# Nanobody substitutions against a viral late gene transcription factor 3 zinc ribbon domain-containing protein

The target is a viral late gene transcription factor 3 zinc ribbon domain-containing protein from Bacillales.

Target sequence, possibly a single domain: MKIVQVDDKVKIGDFEFYGHIAQKQWCSNCKANLVYYEEFDAYFCPECNEWTESKCSDPNCKYCPNRPYKPF

Starting nanobody, numbered sequentially along the chain: QVQLVETGGGLVQAGGSLRLSCAASGRTSSIRDMAWFRQAPGTEREFVALIRLSGRTDYADSVKGRFVISRDNDKNMAYLQMNSLKSEDTAIYYCGAALLALAPGYYYLEEFYYWGQGTQVTVSS

Predicted starting complex, target first:
């Protein structure tokens, strides 16, 4: 899986979003670099396709209610 | 360049409250996360609380339920409301700013590019 970052965007295949690839932070399961998804204000592992941050408990949060079950 | 200035420290009795403020100036558009760390004499500077540009927060276990971090992005301010203060909260409190949103569990000192000079909080019994 090719994951590239140009400026403030990350591209995974044809999937593109604002965020960044963390250089010193890794998935505990597979050791892939974590990726920040700005729209949902959350980190995920691109290899596992799993969020690494839980949703907050605030029902009025702008990010968590709209966050899909899988990042992509 | 960004400058950070902490205010609001002082002497308070155990059980009391204080509110710390951190004012950011300069090229503040580069700031993402803001955080409070603290250091008592003879110890390492330790994480207290962090707030993202989005408003999402994280806390050290020792302060959860007692401290509340907040920010005003329009004024480039971060605040730390410290309630139910204990003698072990006595320390110099430092405001730090990072250029990226940080992943939970990765709030290393090296991630915070800008620091204030600190403000003393002393909790008397």
């Amino acid at each position: 899986m090719k994951i590239v970052q140009v400026d403030d965007k990350v591209k995974i295949g044809d999937f593109e979003f604002y965020g960044h690839i963390a250089q010193k932070q890794w998935c505990s399961n597979c050791k892939a670099n974590l990726v920040y998804y700005e729209e949902f204000d959350a980190y995920f592992c691109p290899e596992c396709n799993e969020w690494t941050e839980s949703k907050c408990s605030d029902p009025n949060c702008k990010y968590c209610p709209n966050r899909p079950y899988k990042p992509f | 360049q960004v400058q950070l200035v902490e205010t609001g420290g002082g002497l308070v009795q155990a059980g009391g409250s204080l509110r710390l403020s951190c004012a950011a100036s300069g090229r503040t558009s580069s700031i993402r996360d803001m955080a409070w760390f603290r250091q008592a004499p003879g110890t390492e500077r330790e994480f207290v609380a962090l707030i993202r540009l989005s408003g999402r927060t994280d806390y050290a276990d020792s302060v959860k339920g007692r401290f509340v971090i907040s920010r005003d992005n329009d004024k480039n301010m971060a605040y730390l409301q410290m309630n139910s203060l204990k003698s072990e909260d006595t320390a110099i409190y430092y405001c730090g700013a990072a250029l990226l949103a940080l992943a939970p569990g990765y709030y290393y000192l090296e991630e915070f590019y800008y620091w204030g000079q600190g403000t003393q909080v002393t909790v008397s019994s």

Every structure and outcome here comes from computational prediction, and nothing has been measured in a laboratory.

## Step 1: E111->H

With E111->H in CDR3, the nanobody is expected to be a stronger binder. The glutamate only grazes target K24 and Q25, whereas histidine packs against Q25, and binder Y106 picks up contact with target W26. A flat, mostly neutral ring may settle against this target loop more easily than a carboxylate, which is costly to strip of water. H111 enters the baseline.

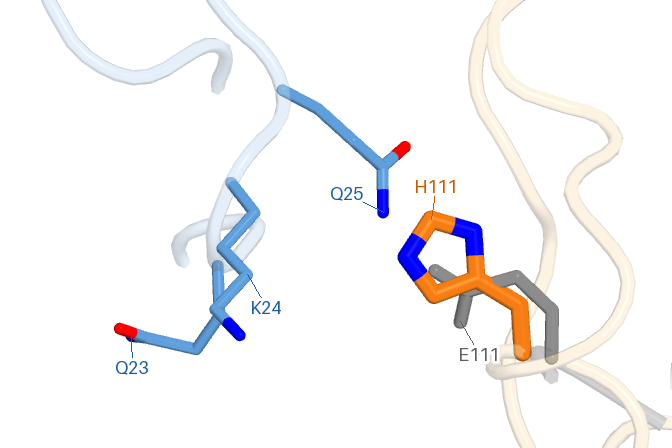
E111->H beside target Q23, K24 and Q25, with the old side chain gray, the new one orange and target residues blue. The close-ups each come from a single predicted structure, whose polar contacts are dashed; the text follows the consensus of the predictions, so the two can differ.

## Step 2: R52->L

The CDR2 substitution R52->L is predicted to be severely damaging. Arginine forms salt bridges with target D41 and E53 and hydrogen-bonds to the D41 backbone. Leucine can do neither, and the variant has no reliable bound arrangement. This suggests that the acidic patch is an anchoring point, so R52 stays.

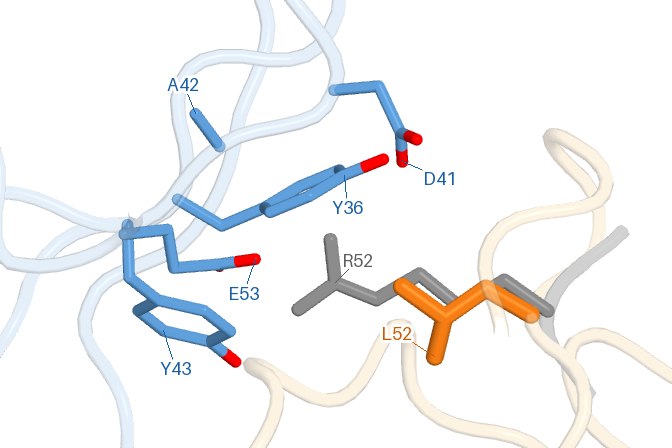
R52->L, overlaid on the baseline pose, near target D41 and E53.

## Step 3: E110->N

E110->N, in CDR3, ranks lower and is dropped. The glutamate brushes target K24, while asparagine finds no consistent partner. Opposite charges attract even without close contact, so losing a loose attraction to the lysine could be the cost, although so faint a contact explains little.

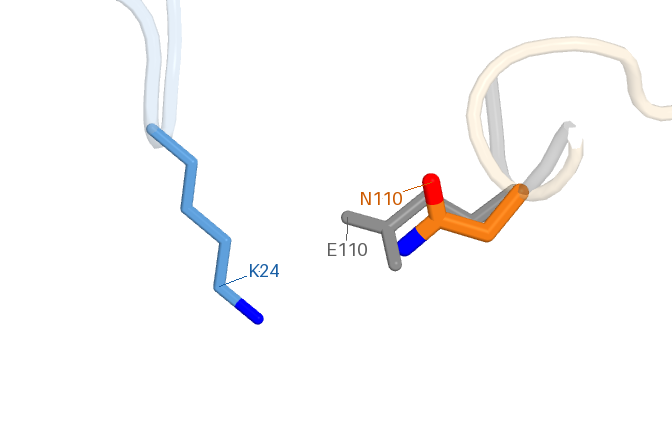
E110->N near target K24.

## Step 4: A101->V

A101->V in CDR3 is predicted to be advantageous. Both residues hydrogen-bond through their backbone to target H20 and Y43 and pack against Y36. Elsewhere, binder S54 loses its packing on target D41, so the contacts offer no obvious reason for the gain. Valine may fill the space beside these aromatic strand residues better, or its branched side chain may steady an extended backbone. The baseline now carries V101 and H111.

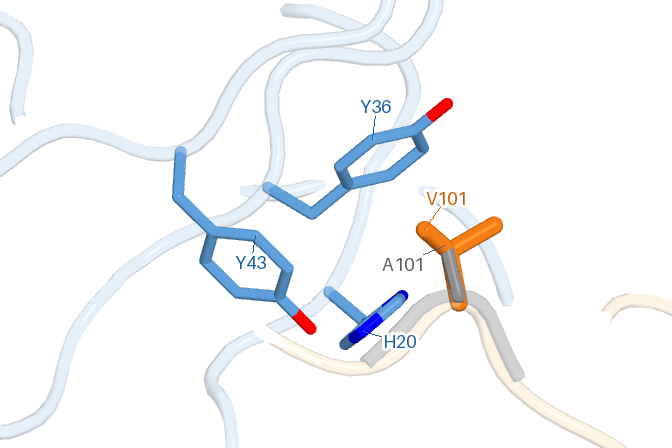
A101->V among target H20, Y36 and Y43.

## Step 5: L100->Q and L102->Y

Together, L100->Q and L102->Y in CDR3 are predicted to bind worse. Glutamine rests on target H20 as leucine does, and tyrosine, like the leucine it replaces, only skims target Q25 and Y43. Binder S54 regains packing on D41, but binder A103 and H111 lose theirs on Q25, and Y106 loses its packing on K24. The loop may be sitting differently, though this pair cannot show which substitution is responsible. Neither is kept.

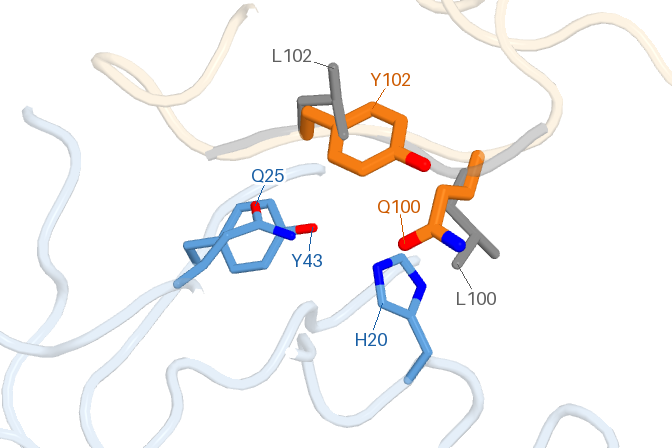
L100->Q and L102->Y beside target H20, Q25 and Y43.

## Step 6: R52->L and S54->G

The CDR2 pair R52->L and S54->G ranks far below the baseline. In addition to the arginine's salt bridges, it removes the serine side chain, and S54 hydrogen-bonds to target D41 and packs on Y63. No dependable complex emerges. Because R52->L has that effect alone, the step says little about the serine, and both original residues remain.

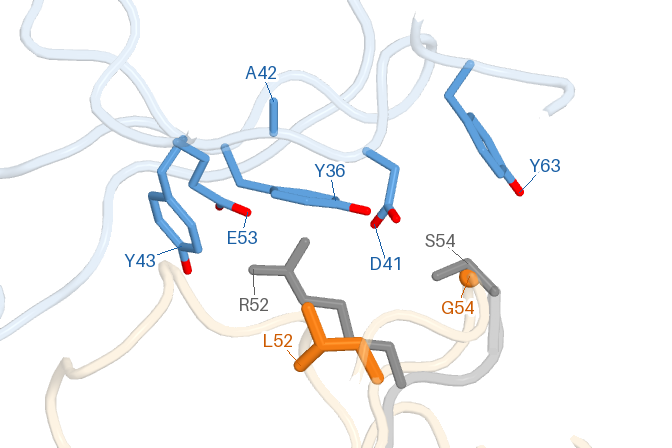
R52->L and S54->G, overlaid on the baseline pose, near target D41, E53 and Y63.

## Step 7: L102->F and Y106->L

Combining L102->F and Y106->L in CDR3 gives what is expected to be a much weaker binder. Position 102 stays at the fringe of target Q25 and Y43. Y106, however, lies across target K24, Q25 and W26 and hydrogen-bonds to the W26 backbone, while leucine hardly reaches Q25. Binder H111 also loses its packing on Q25. The missing ring is a plausible cause, but the phenylalanine may contribute. The pair is discarded.

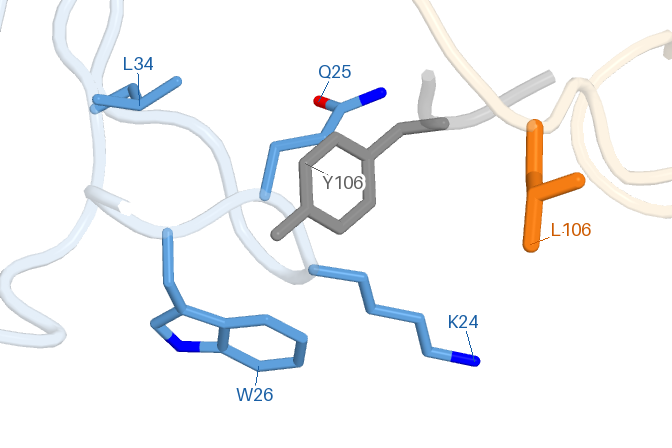
Y106->L beside target K24, Q25, W26 and L34.

## Step 8: R52->M and L102->Y

R52->M in CDR2 with L102->Y in CDR3 is predicted to be highly damaging. The model cannot place this variant with confidence, so its contacts cannot be read. Methionine is long and flexible like arginine but offers no charge to target D41 and E53. That loss probably matters, although the tyrosine's share is not isolated. The baseline is unchanged.

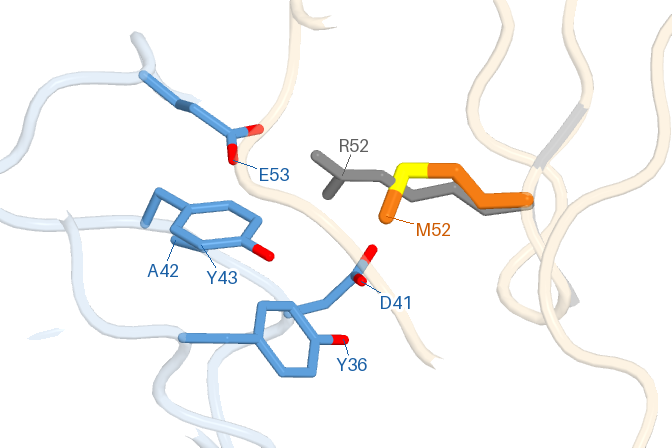
R52->M, overlaid on the baseline pose, near target D41 and E53.

## Step 9: V101->P and H111->E

The variant with V101->P and H111->E, both in CDR3, ranks much lower. Proline packs on target H20 and Y36 and keeps the backbone hydrogen bond to Y43, but loses the one to H20, as might be expected of a residue with no backbone NH. Glutamate reverses step 1, trading packing on target Q25 for a glancing contact with K24. Binder A103 also leaves Q25, while S54 gains packing on D41. Either substitution could hurt, and neither is retained.

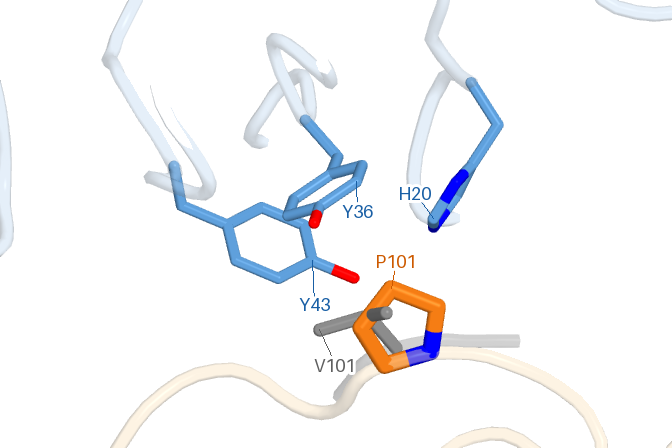
V101->P among target H20, Y36 and Y43.

## Step 10: R52->K

Although it preserves the positive charge, R52->K in CDR2 is predicted to bind far worse. In place of arginine's links to target D41 and E53, there is no trustworthy pose. Arginine's broad, planar guanidinium group can donate hydrogen bonds in several directions, and lysine's shorter side chain and compact amine may span the two acids less well. R52 is kept.

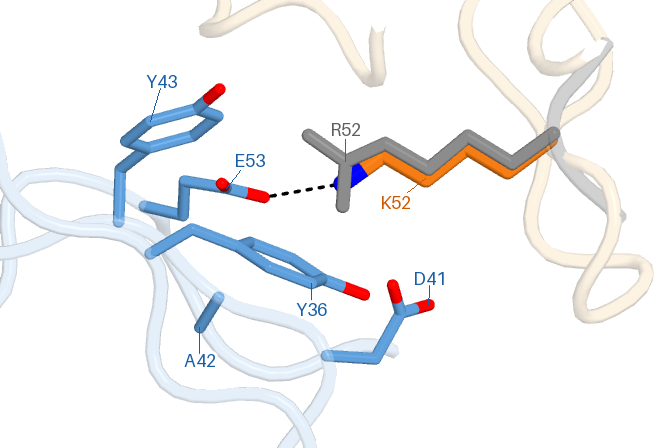
R52->K near target Y36, D41 and E53.

## Step 11: Y106->F

Y106->F in CDR3 is predicted to be tolerated, ranking about level with the baseline. Phenylalanine still packs on target Q25 and W26, but gives up the K24 contact and the hydrogen bond to the W26 backbone. The ring therefore seems to matter more than the hydroxyl. With no clear gain, the baseline keeps tyrosine.

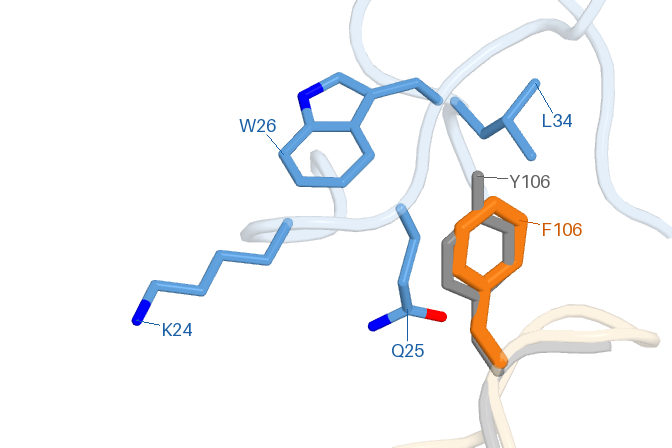
Y106->F beside target K24, Q25 and W26.

## Step 12: L100->A and Y106->K

A much weaker binder is expected from L100->A with Y106->K in CDR3. Alanine scarcely reaches target H20, on which leucine packs. Lysine retains only a trace of contact with target Q25 and would bring positive charge close to K24. Two packing surfaces shrink at once, so the loss cannot be assigned to either, and the pair is set aside.

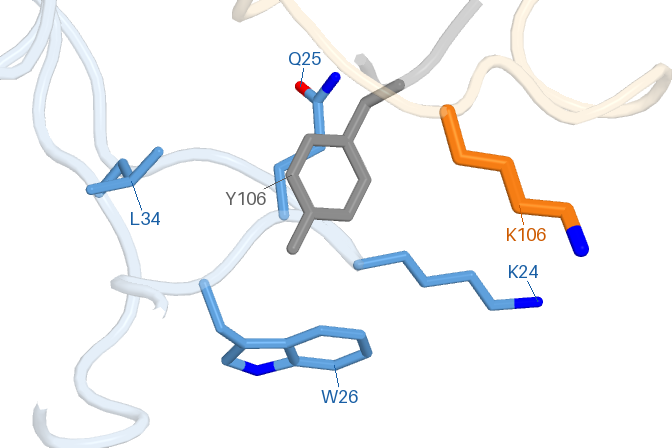
Y106->K beside target K24, Q25 and W26.

## Step 13: P104->Y

P104->Y in CDR3 ranks far lower. Tyrosine keeps proline's packing on target E53 and adds a backbone hydrogen bond to it. However, binder R56 exchanges its E53 salt bridge for a hydrogen bond to the D41 backbone, V101 loses its bond to H20, and Y106 comes off K24. Proline may be holding the loop in shape, or tyrosine may be too large here. A new local bond can accompany losses across the interface, and P104 stays.

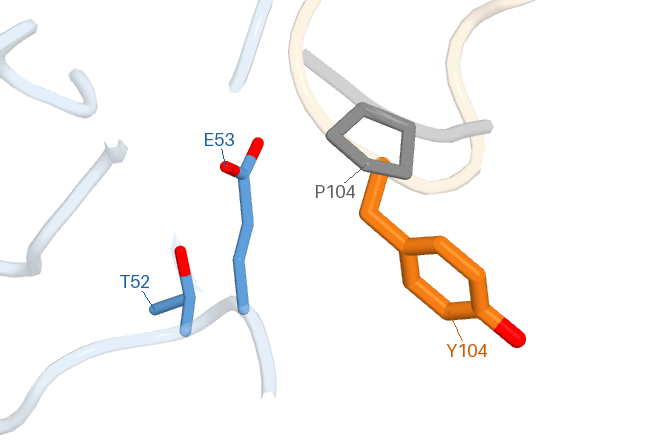
P104->Y beside target T52 and E53.

## Step 14: L100->Q and L102->I

With L100->Q and L102->I in CDR3, the design is predicted to bind better. Glutamine keeps the packing on target H20, and its amide now hydrogen-bonds to Q25 and the Q23 backbone, which leucine's side chain cannot do. Isoleucine remains only lightly in touch with target Q25 and Y43. Binder V101 gains packing on H20 and a backbone hydrogen bond to Q25, and S54 packs on D41 again. Against this, A103 and H111 lose packing on Q25, and Y106 on K24.

This variant differs from that of step 5 only at position 102, so isoleucine is favored over tyrosine alongside Q100. It may shape the loop so that glutamine reaches its partners. Both substitutions join the baseline.

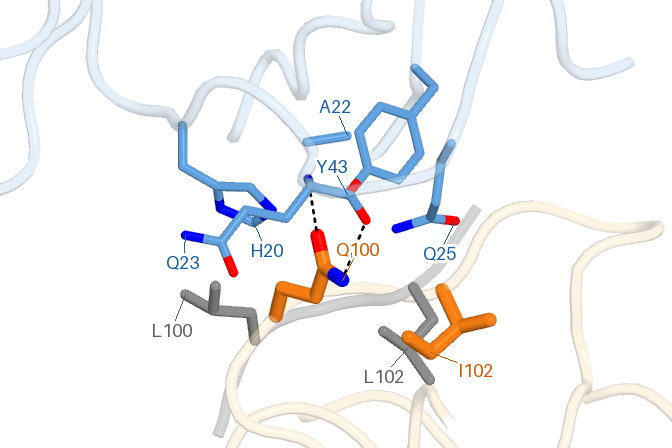
L100->Q and L102->I beside target H20, Q23, Q25 and Y43.

## Step 15: R52->Y

R52->Y in CDR2 is predicted to be very damaging. Tyrosine is large and can hydrogen-bond, but it cannot replace the salt bridges to target D41 and E53, and the variant yields no credible pose. Size and polarity are apparently not enough here, and the substitution is dropped.

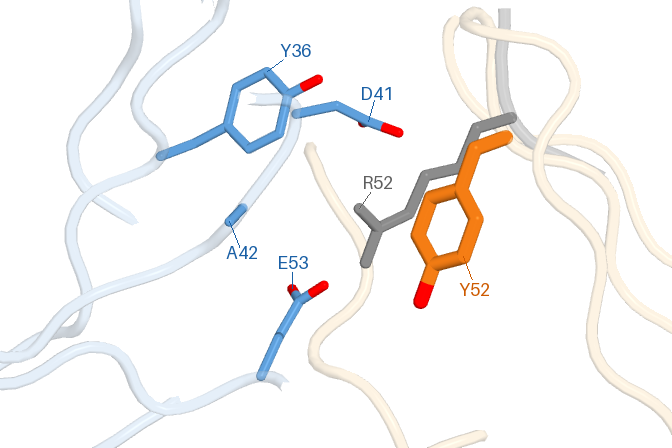
R52->Y, overlaid on the baseline pose, near target D41 and E53.

## Step 16: V101->L and E110->T

The CDR3 substitutions V101->L and E110->T rank far below the baseline. Valine now packs on target H20, Y36 and Y43, with backbone hydrogen bonds to H20, Q25 and Y43. Leucine might overfill that site, while threonine removes the negative charge near target K24. Without a reliable pose or separate variants, both explanations remain guesses. Neither substitution is carried forward.

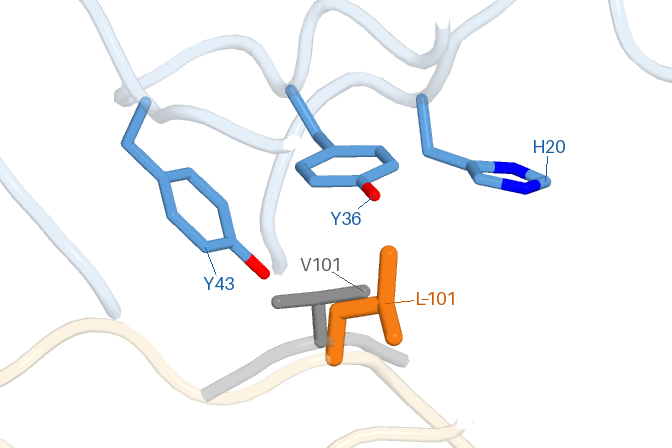
V101->L among target H20, Y36 and Y43.

## Step 17: R52->K

On the updated baseline, R52->K in CDR2 is again expected to be a much weaker binder. This time lysine reproduces the salt bridges to target D41 and E53 and the hydrogen bond to the D41 backbone. Its neighbors shift, though: binder S54 loses packing on D41, and R56 loses its E53 salt bridge while gaining contact with Y63. Arginine's shape may help organize the whole patch, so matching its partners need not match its contribution. R52 remains.

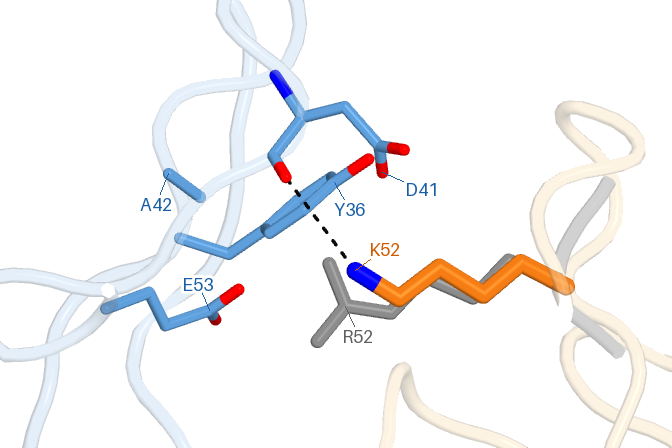
R52->K near target Y36, D41, A42 and E53.

## Step 18: R56->Y

R56->Y in CDR2 is predicted to bind much worse. Arginine forms a salt bridge with target E53, whereas tyrosine only grazes D41 and E53. In CDR3, Q100 also loses its hydrogen bonds to target Q23 and Q25, and V101 its bond to H20. The salt bridge may thus help seat the entire nanobody, and R56 is retained.

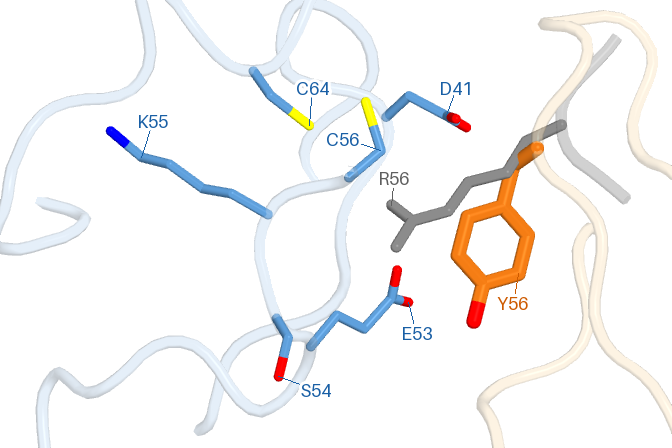
R56->Y near target D41, E53 and S54.

## The resulting design

The best design is that of step 14, carrying L100->Q, A101->V, L102->I and E111->H. It ranks far above the start and has a confidently predicted interface, in which binder H111 packs on target K24 and hydrogen-bonds to its backbone.

Final sequence: QVQLVETGGGLVQAGGSLRLSCAASGRTSSIRDMAWFRQAPGTEREFVALIRLSGRTDYADSVKGRFVISRDNDKNMAYLQMNSLKSEDTAIYYCGAALQVIAPGYYYLEHFYYWGQGTQVTVSS

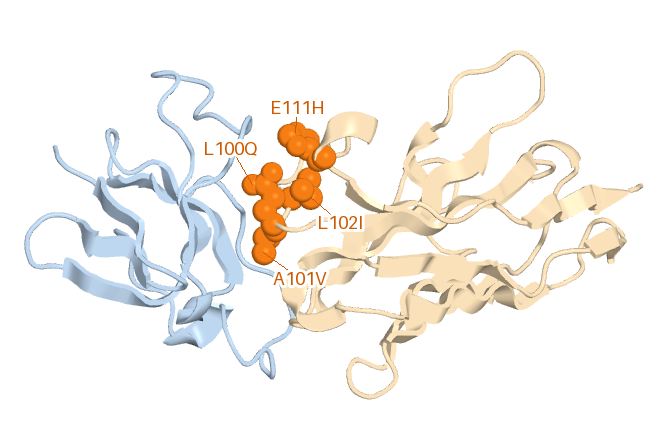
The final complex, with the target pale blue, the binder pale orange and side chains that differ from the start as orange spheres.

## What this target wants from a binder

At target D41 and E53, the predictions favor arginines at binder positions 52 and 56, with S54 hydrogen-bonding to D41 alongside. Every variant lacking either arginine ranks far lower, even with lysine at 52.

At target H20, Y36 and Y43, they favor valine at binder position 101, which offers compact packing and a backbone free to hydrogen-bond. Glutamine at 100, paired with isoleucine at 102, extends the polar network to target Q23 and Q25. Along target K24 to W26, the preference is for an aromatic ring at binder position 106, either tyrosine or phenylalanine, and histidine over glutamate at 111. P104 and E110 are best kept.

The predictions argue against tyrosine at 104, asparagine at 110, and tyrosine at 102 alongside Q100. Proline or leucine at 101 and leucine or lysine at 106 also warrant caution, although these appear only in paired substitutions.